# Shaping a nanobody against a CheC domain protein

How can a binder cover oily side chains while satisfying the charged groups beside them? That is the problem posed by this largely helical site on a CheC domain protein from Leptospiraceae, where leucines, valines and a methionine lie near several acidic residues.

Target sequence: MKAEYVNPFLQAASLVFNQLLQVDLIRGKTVVKNSLAPGQEIAIYIDVTGPVNGRVIYSMTSDGARKIFEKLGGTPESFDQEYRDVLGEIANMITGNALNIFLSRNEFLDVSVPVVVDTRTTPFPAKNDTTLGLNMYSPLGMIDINISLREAA

Starting nanobody: QVQLVESGGGLVQAGGSLRLSCAASGRIFSFLSMGWFRQAPGKEREFVAAIRGGDDDTYYADSVKGRFTISRDNAKNTVYLQMNSLKPEDTAVYYCAAVLGLKPVLSVEDAFYWGQGTQVTVSS

Predicted starting complex, target first:
């Protein structure tokens, strides 16, 4: 797990939030820990394989998820049916932008379909892995990003 | 992972009509603000029309207002550009563009996703 992932993920998240939501993200804590798990109620994970392997987890509160969803044109009545697809696409955009910085030309990165979990009702598949945790704040709430990525041998 | 694919381009005589389609992949189509841009040879890509996510409000460049109509079909994940009273100066590659959210796509910088384009040629 390398500290070099800190700035690319911070920059990608800031870009996506600014472009899509017209809000700025403010950098919070950065930590290294031994558990790859979400820090908040609504979690999105993406698995990465190729020159880089591992998992990235984005999480937010339920209130934060609703604010983001409604900022993008969602209605309160449709949240339960539609938020997973919308938040999953945001996670895709952040992950793709962050990881493109590390790819040389002619490298392929295989990125899973995002999986959205409401950890209040569904157990999250946590792992014991060295993890880089990033916190970022906005008027829509805090986003934490938990990263366990390694270069392929 | 939104992908945009344009179709419906071709050769048409001046005064004629053509309908362009832009199919979007994925399940977030109704959250996309989408638009059409065009690029004639040797010129910069320019705004043509847009339809906003959420309320489907529409926007048109002055040069096409009254002749072109943008519309959306959420069941087919498709945006249309109906082009009537075509002029030779409408000849260009037409590109579909999109962004997630409620900000209309009125300039190239507003777009996050682009299609590959479809050629429209209007003969005299």

All structures and binding outcomes here are predictions, with no affinity measurements behind them. Numbering is sequential along each chain, rather than by an antibody scheme. Every swap is made in the binder, on the best design so far, called the incumbent.

## Variant 1

Problem: What does L32F do in CDR1?

Solution: It is predicted to impair binding, so the starting design stays. L32 has no steady target contact. The larger F32 reaches target E89, as does binder L100, but binder F31 loses target G73. These contacts do not clearly explain the setback.

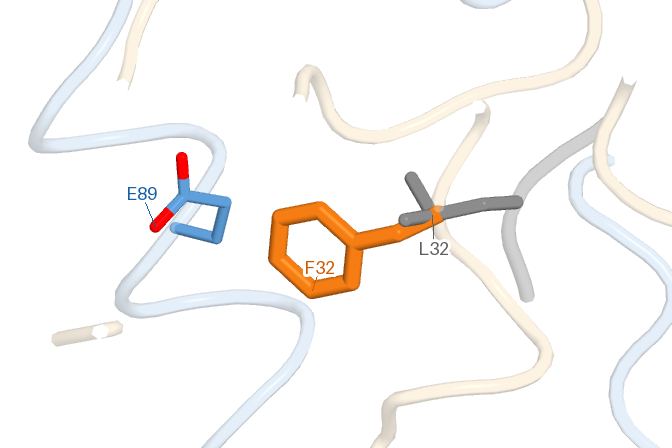
L32F near target E89, with the old side chain gray, the new one orange and target residues blue. The close-ups each come from a single predicted structure, whose polar contacts are dashed; the text goes by what most predictions agree on, which may be fewer bonds.

## Variant 2

Problem: Does adding a hydroxyl to CDR1 with F31Y matter?

Solution: Predicted binding is about unchanged, and F31 stays. Both rings lie against target F69, G73, E82 and V86. Tyrosine adds a hydrogen bond to target E82 but loses target G74, perhaps an even trade.

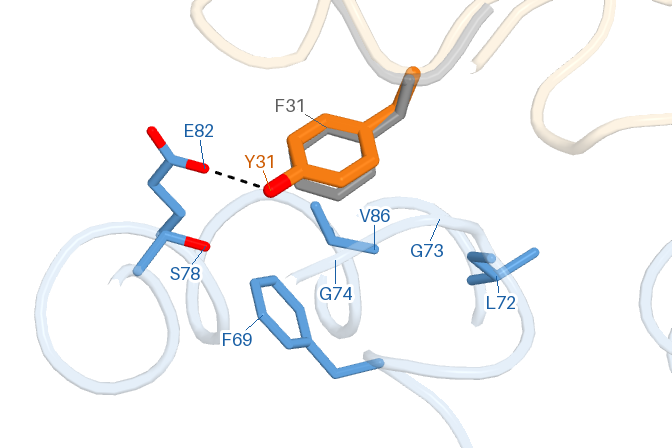
F31Y among target F69, G73, G74, E82 and V86.

## Variant 3

Problem: How does L32F/G54R, spanning CDR1 and CDR2, fare?

Solution: The pair is predicted to improve binding and becomes the incumbent. Where G54 has no steady contact, R54 forms a salt bridge with target E82, rests on target G73 and hydrogen-bonds to its backbone. F32 again meets target E89, and binder F31 again loses target G73. Since L32F alone is unfavorable, the gain points to arginine, whose long, positive side chain likely suits this acidic spot.

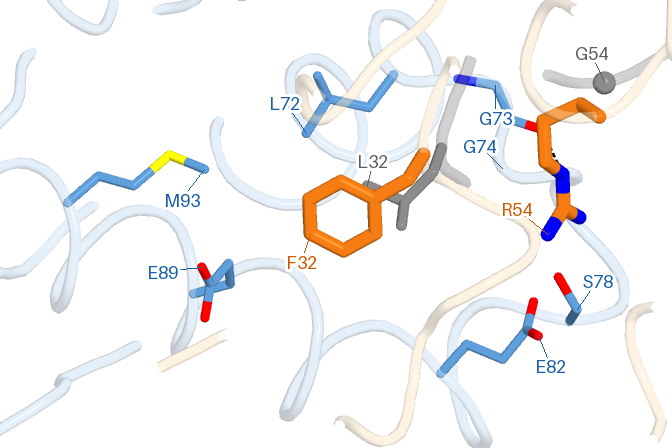
L32F/G54R with target G73, E82 and E89.

## Variant 4

Problem: What follows from R54G/L102I in CDR2 and CDR3?

Solution: Predicted binding is greatly impaired, and the incumbent holds. Glycine gives up arginine's links to target G73 and E82. L102 sits against target L72 and G73, whereas I102 only grazes target K71 and L72. Binder I28 and L100 also shed contacts, although Y113 gains one. Either swap could contribute.

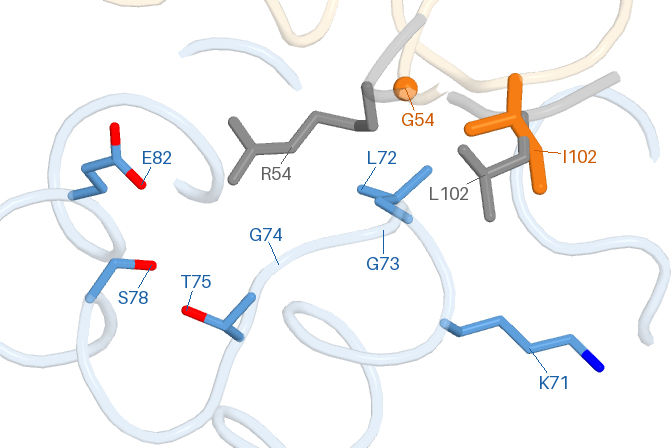
R54G/L102I beside target K71, L72, G73 and E82.

## Variant 5

Problem: V99I adds one carbon in CDR3. With what effect?

Solution: Binding is predicted to improve, and I99 is carried forward. Valine only brushes target Q19 and L20, while isoleucine settles against both. The extra reach probably fills a small gap, outweighing the contact that binder L100 loses with target M93.

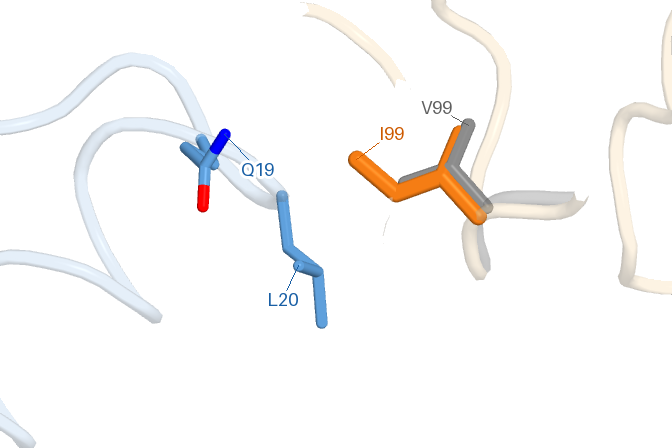
V99I next to target Q19 and L20.

## Variant 6

Problem: How does CDR3 respond to G101D/L102F?

Solution: The pair is predicted to impair binding severely and is dropped. In the incumbent, G101 skims target L72, and L102 contacts target L72 and G73. The variant has no reliable pose, so crowding or a misplaced charge is only a guess.

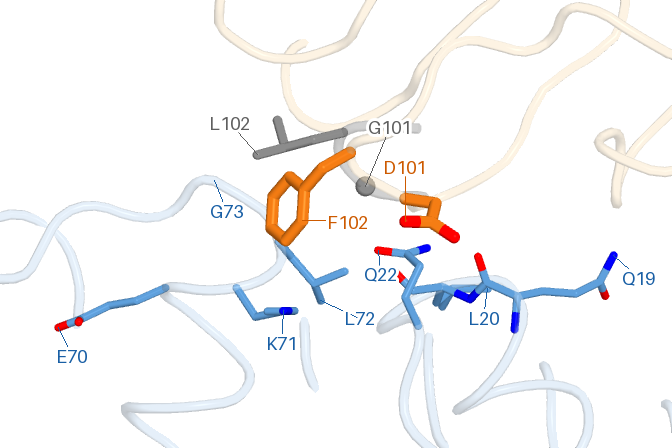
G101D/L102F laid onto the earlier design's pose, near target L20, L72 and G73.

## Variant 7

Problem: What happens with R54Y/F112L in CDR2 and CDR3?

Solution: Modelled binding is sharply impaired, so neither swap stays. Tyrosine cannot reproduce R54's salt bridge to target E82, and leucine offers less surface than F112 presents to target V16, M93 and N97. Both changes may matter, but the new contacts are uncertain.

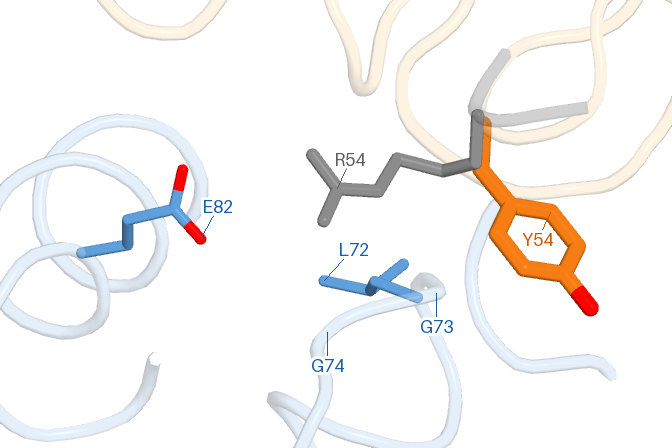
R54Y laid onto the earlier design's pose, near target G73 and E82.

## Variant 8

Problem: What does an acid in CDR3, L100E, do?

Solution: It is predicted to impair binding greatly, and L100 remains. Leucine nestles against target L20, L72 and E89. No dependable pose emerges for glutamate, which plausibly pays for placing a negative charge between two leucines and another acid.

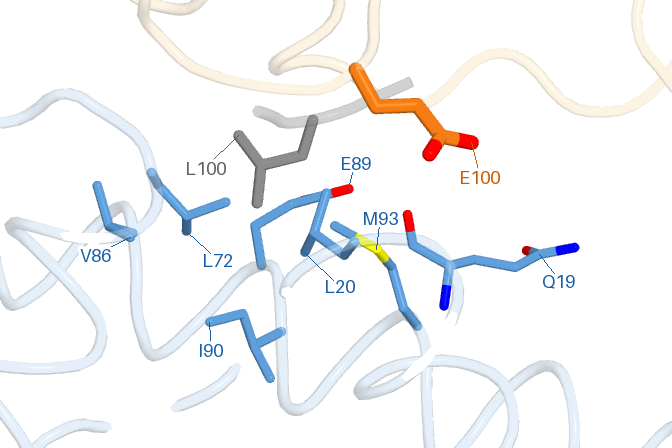
L100E among target L20, L72, E89 and M93.

## Variant 9

Problem: How does F112I in CDR3 compare with the incumbent?

Solution: Predicted binding is impaired, so the swap is discarded. Phenylalanine spans target V16, M93 and N97, while isoleucine meets target Q19 and M93. Binder E109 also loses its backbone hydrogen bond to target Q19. A broad ring seems to suit this patch better than a branched chain.

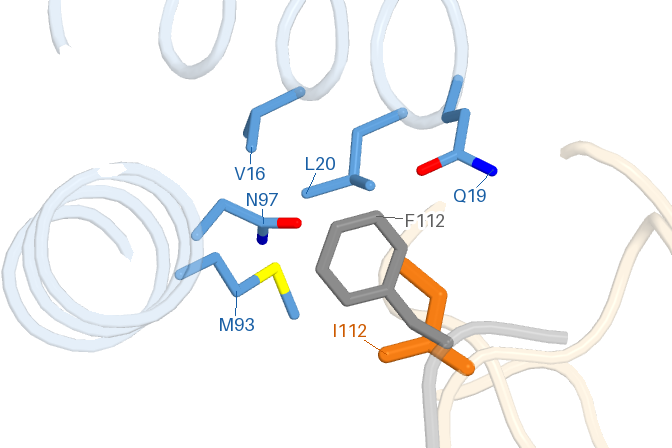
F112I with target V16, Q19, M93 and N97.

## Variant 10

Problem: What comes of I28M/G101T in CDR1 and CDR3?

Solution: Together they are predicted to impair binding heavily, and the incumbent stands. I28 lies against target D85, V86 and E89, while G101 scarcely reaches target L72. The variant cannot be placed with confidence, leaving the cause unresolved.

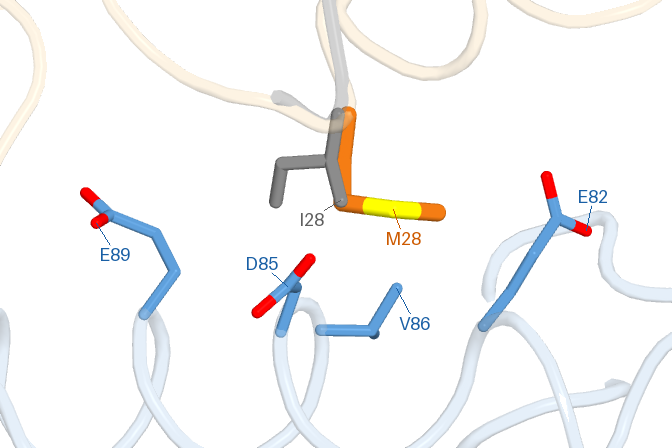
I28M laid onto the earlier design's pose, near target D85, V86 and E89.

## Variant 11

Problem: Where does R54L/I99V, in CDR2 and CDR3, lead?

Solution: Binding is expected to be strongly impaired, and both swaps are set aside. Leucine lacks the charge that R54 pairs with target E82, and valine shortens the side chain touching target Q19 and L20. Either could contribute, though there is no trustworthy pose to check.

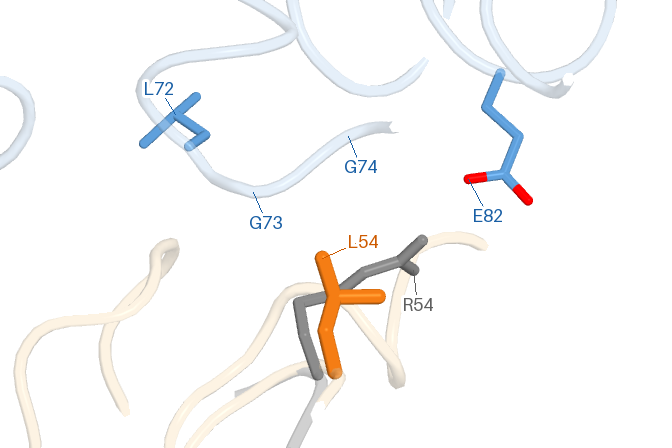
R54L beside target G73 and E82.

## Variant 12

Problem: I28V/F112W shrinks a CDR1 side chain and enlarges one in CDR3. What results?

Solution: This combination is predicted to improve binding and takes over as incumbent. V28 keeps target D85 and V86 but releases target E89. W112 retains target V16, M93 and N97 and adds target L15 and Q19. Wider coverage by the indole ring is a plausible reason, although neither swap is tested alone.

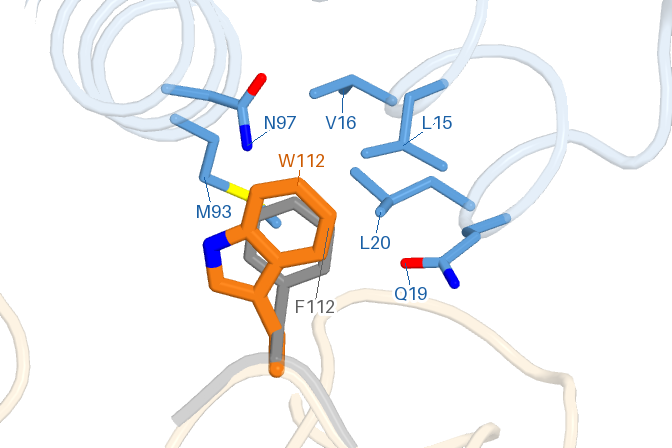
F112W among target L15, V16, Q19, M93 and N97.

## Variant 13

Problem: How does the polar swap V28Q fare in CDR1?

Solution: It is predicted to impair binding, so V28 stays. Glutamine keeps valine's contacts with target D85 and V86 and adds target E82, so contacts alone do not explain the result. Stripping water from the amide may cost more than the packing returns.

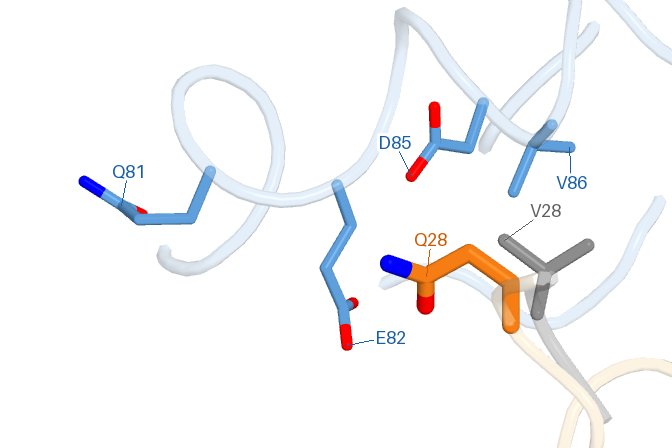
V28Q near target E82, D85 and V86.

## Variant 14

Problem: What if F31M replaces a CDR1 ring with a flexible chain?

Solution: Computed binding is greatly impaired, and F31 is kept. Methionine holds target F69, L72 and V86 but misses target G74 and E82. Binder W112 also loses target N97, while binder Y113 gains packing on target E89. Given that tyrosine is tolerated earlier, aromatic shape appears important here.

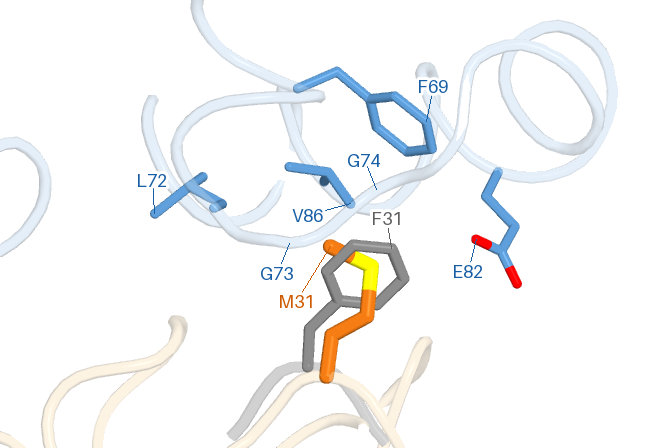
F31M with target F69, L72, G74, E82 and V86.

## Variant 15

Problem: What is the effect of R27Y in CDR1?

Solution: The swap is predicted to impair binding severely and is not retained. Both side chains touch target D85, but only arginine forms a salt bridge with it. Binder W112 also slips off target N97. The charge pairing probably supplies something that packing cannot replace.

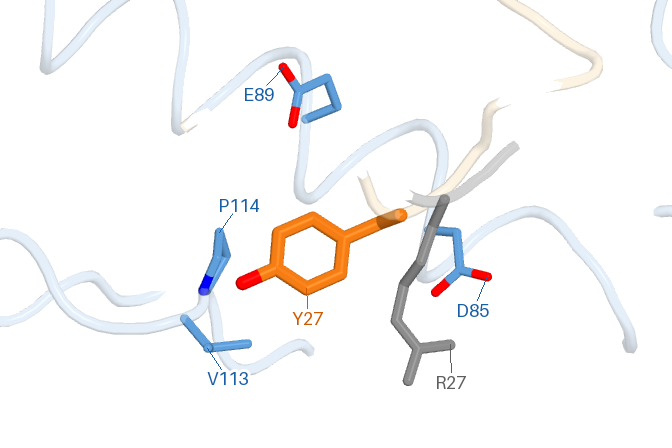
R27Y beside target D85 and E89.

## Variant 16

Problem: How does L100W/G101P play out in CDR3?

Solution: Predicted binding is sharply impaired, leaving the incumbent in place. L100 fits among target L20, L72, E89 and M93, with G101 at the edge of target L72. Tryptophan might overfill that space, or proline might distort the loop, but the variant's pose is too uncertain to tell.

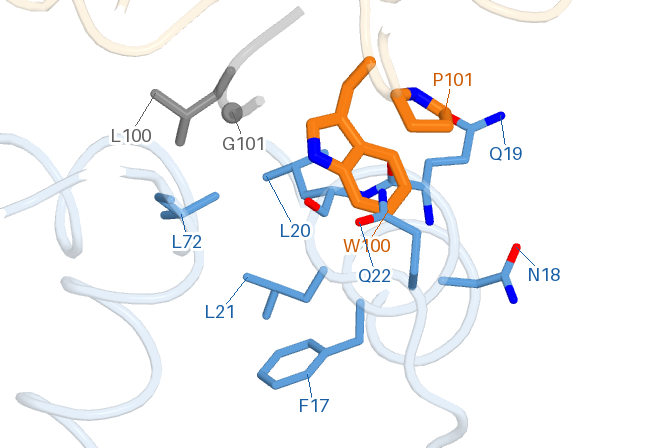
L100W/G101P laid onto the earlier design's pose, near target Q19, L20 and L72.

## Variant 17

Problem: What does moving a CDR3 charge with G101D/E109Q do?

Solution: It is predicted to impair binding greatly, and neither swap is adopted. G101 lightly touches target L72, and E109 hydrogen-bonds to target Q19 through its backbone, which glutamine could also do. That casts suspicion on D101, but the swaps are not separated and no convincing pose emerges.

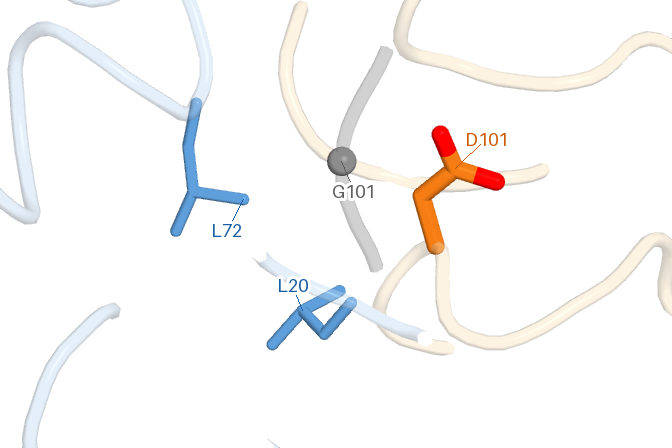
G101D near target L20 and L72.

## What this target wants

The best design is variant 12, which carries I28V/L32F/G54R/V99I/F112W. It is predicted to bind far better than the start, with a confidently modelled interface.

Final nanobody: QVQLVESGGGLVQAGGSLRLSCAASGRVFSFFSMGWFRQAPGKEREFVAAIRGRDDDTYYADSVKGRFTISRDNAKNTVYLQMNSLKPEDTAVYYCAAILGLKPVLSVEDAWYWGQGTQVTVSS

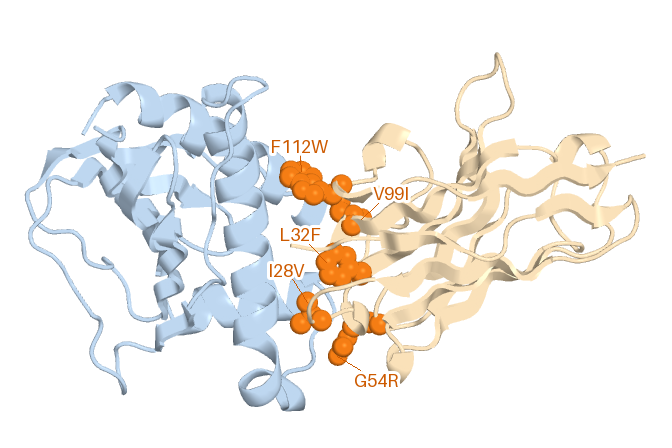
The final complex, with the target pale blue, the binder pale orange and side chains that differ from the start as orange spheres.

The predictions favor arginines facing the acids: binder R27 with target D85, and binder R54 with target E82 and the G73 backbone. They also favor aromatic rings, with phenylalanine or tyrosine at binder position 31 against target F69 and V86, and tryptophan at 112 over target V16, M93 and N97. That tryptophan is tested only alongside a compact, nonpolar valine at 28.

In CDR3, aliphatic I99, L100 and L102 cover the area around target L20 and L72. Hydrogen bonds from the binder's E109 backbone to target Q19 and from its Y113 to target E89 complete the interface. Binder F32 touches target E89 but shows no benefit on its own.

The predictions argue against removing either arginine, giving up the rings at 31 or 112, or placing an acid at 100 or glutamine at 28. Keeping binder G101 also looks prudent, although its replacements always come with a second swap.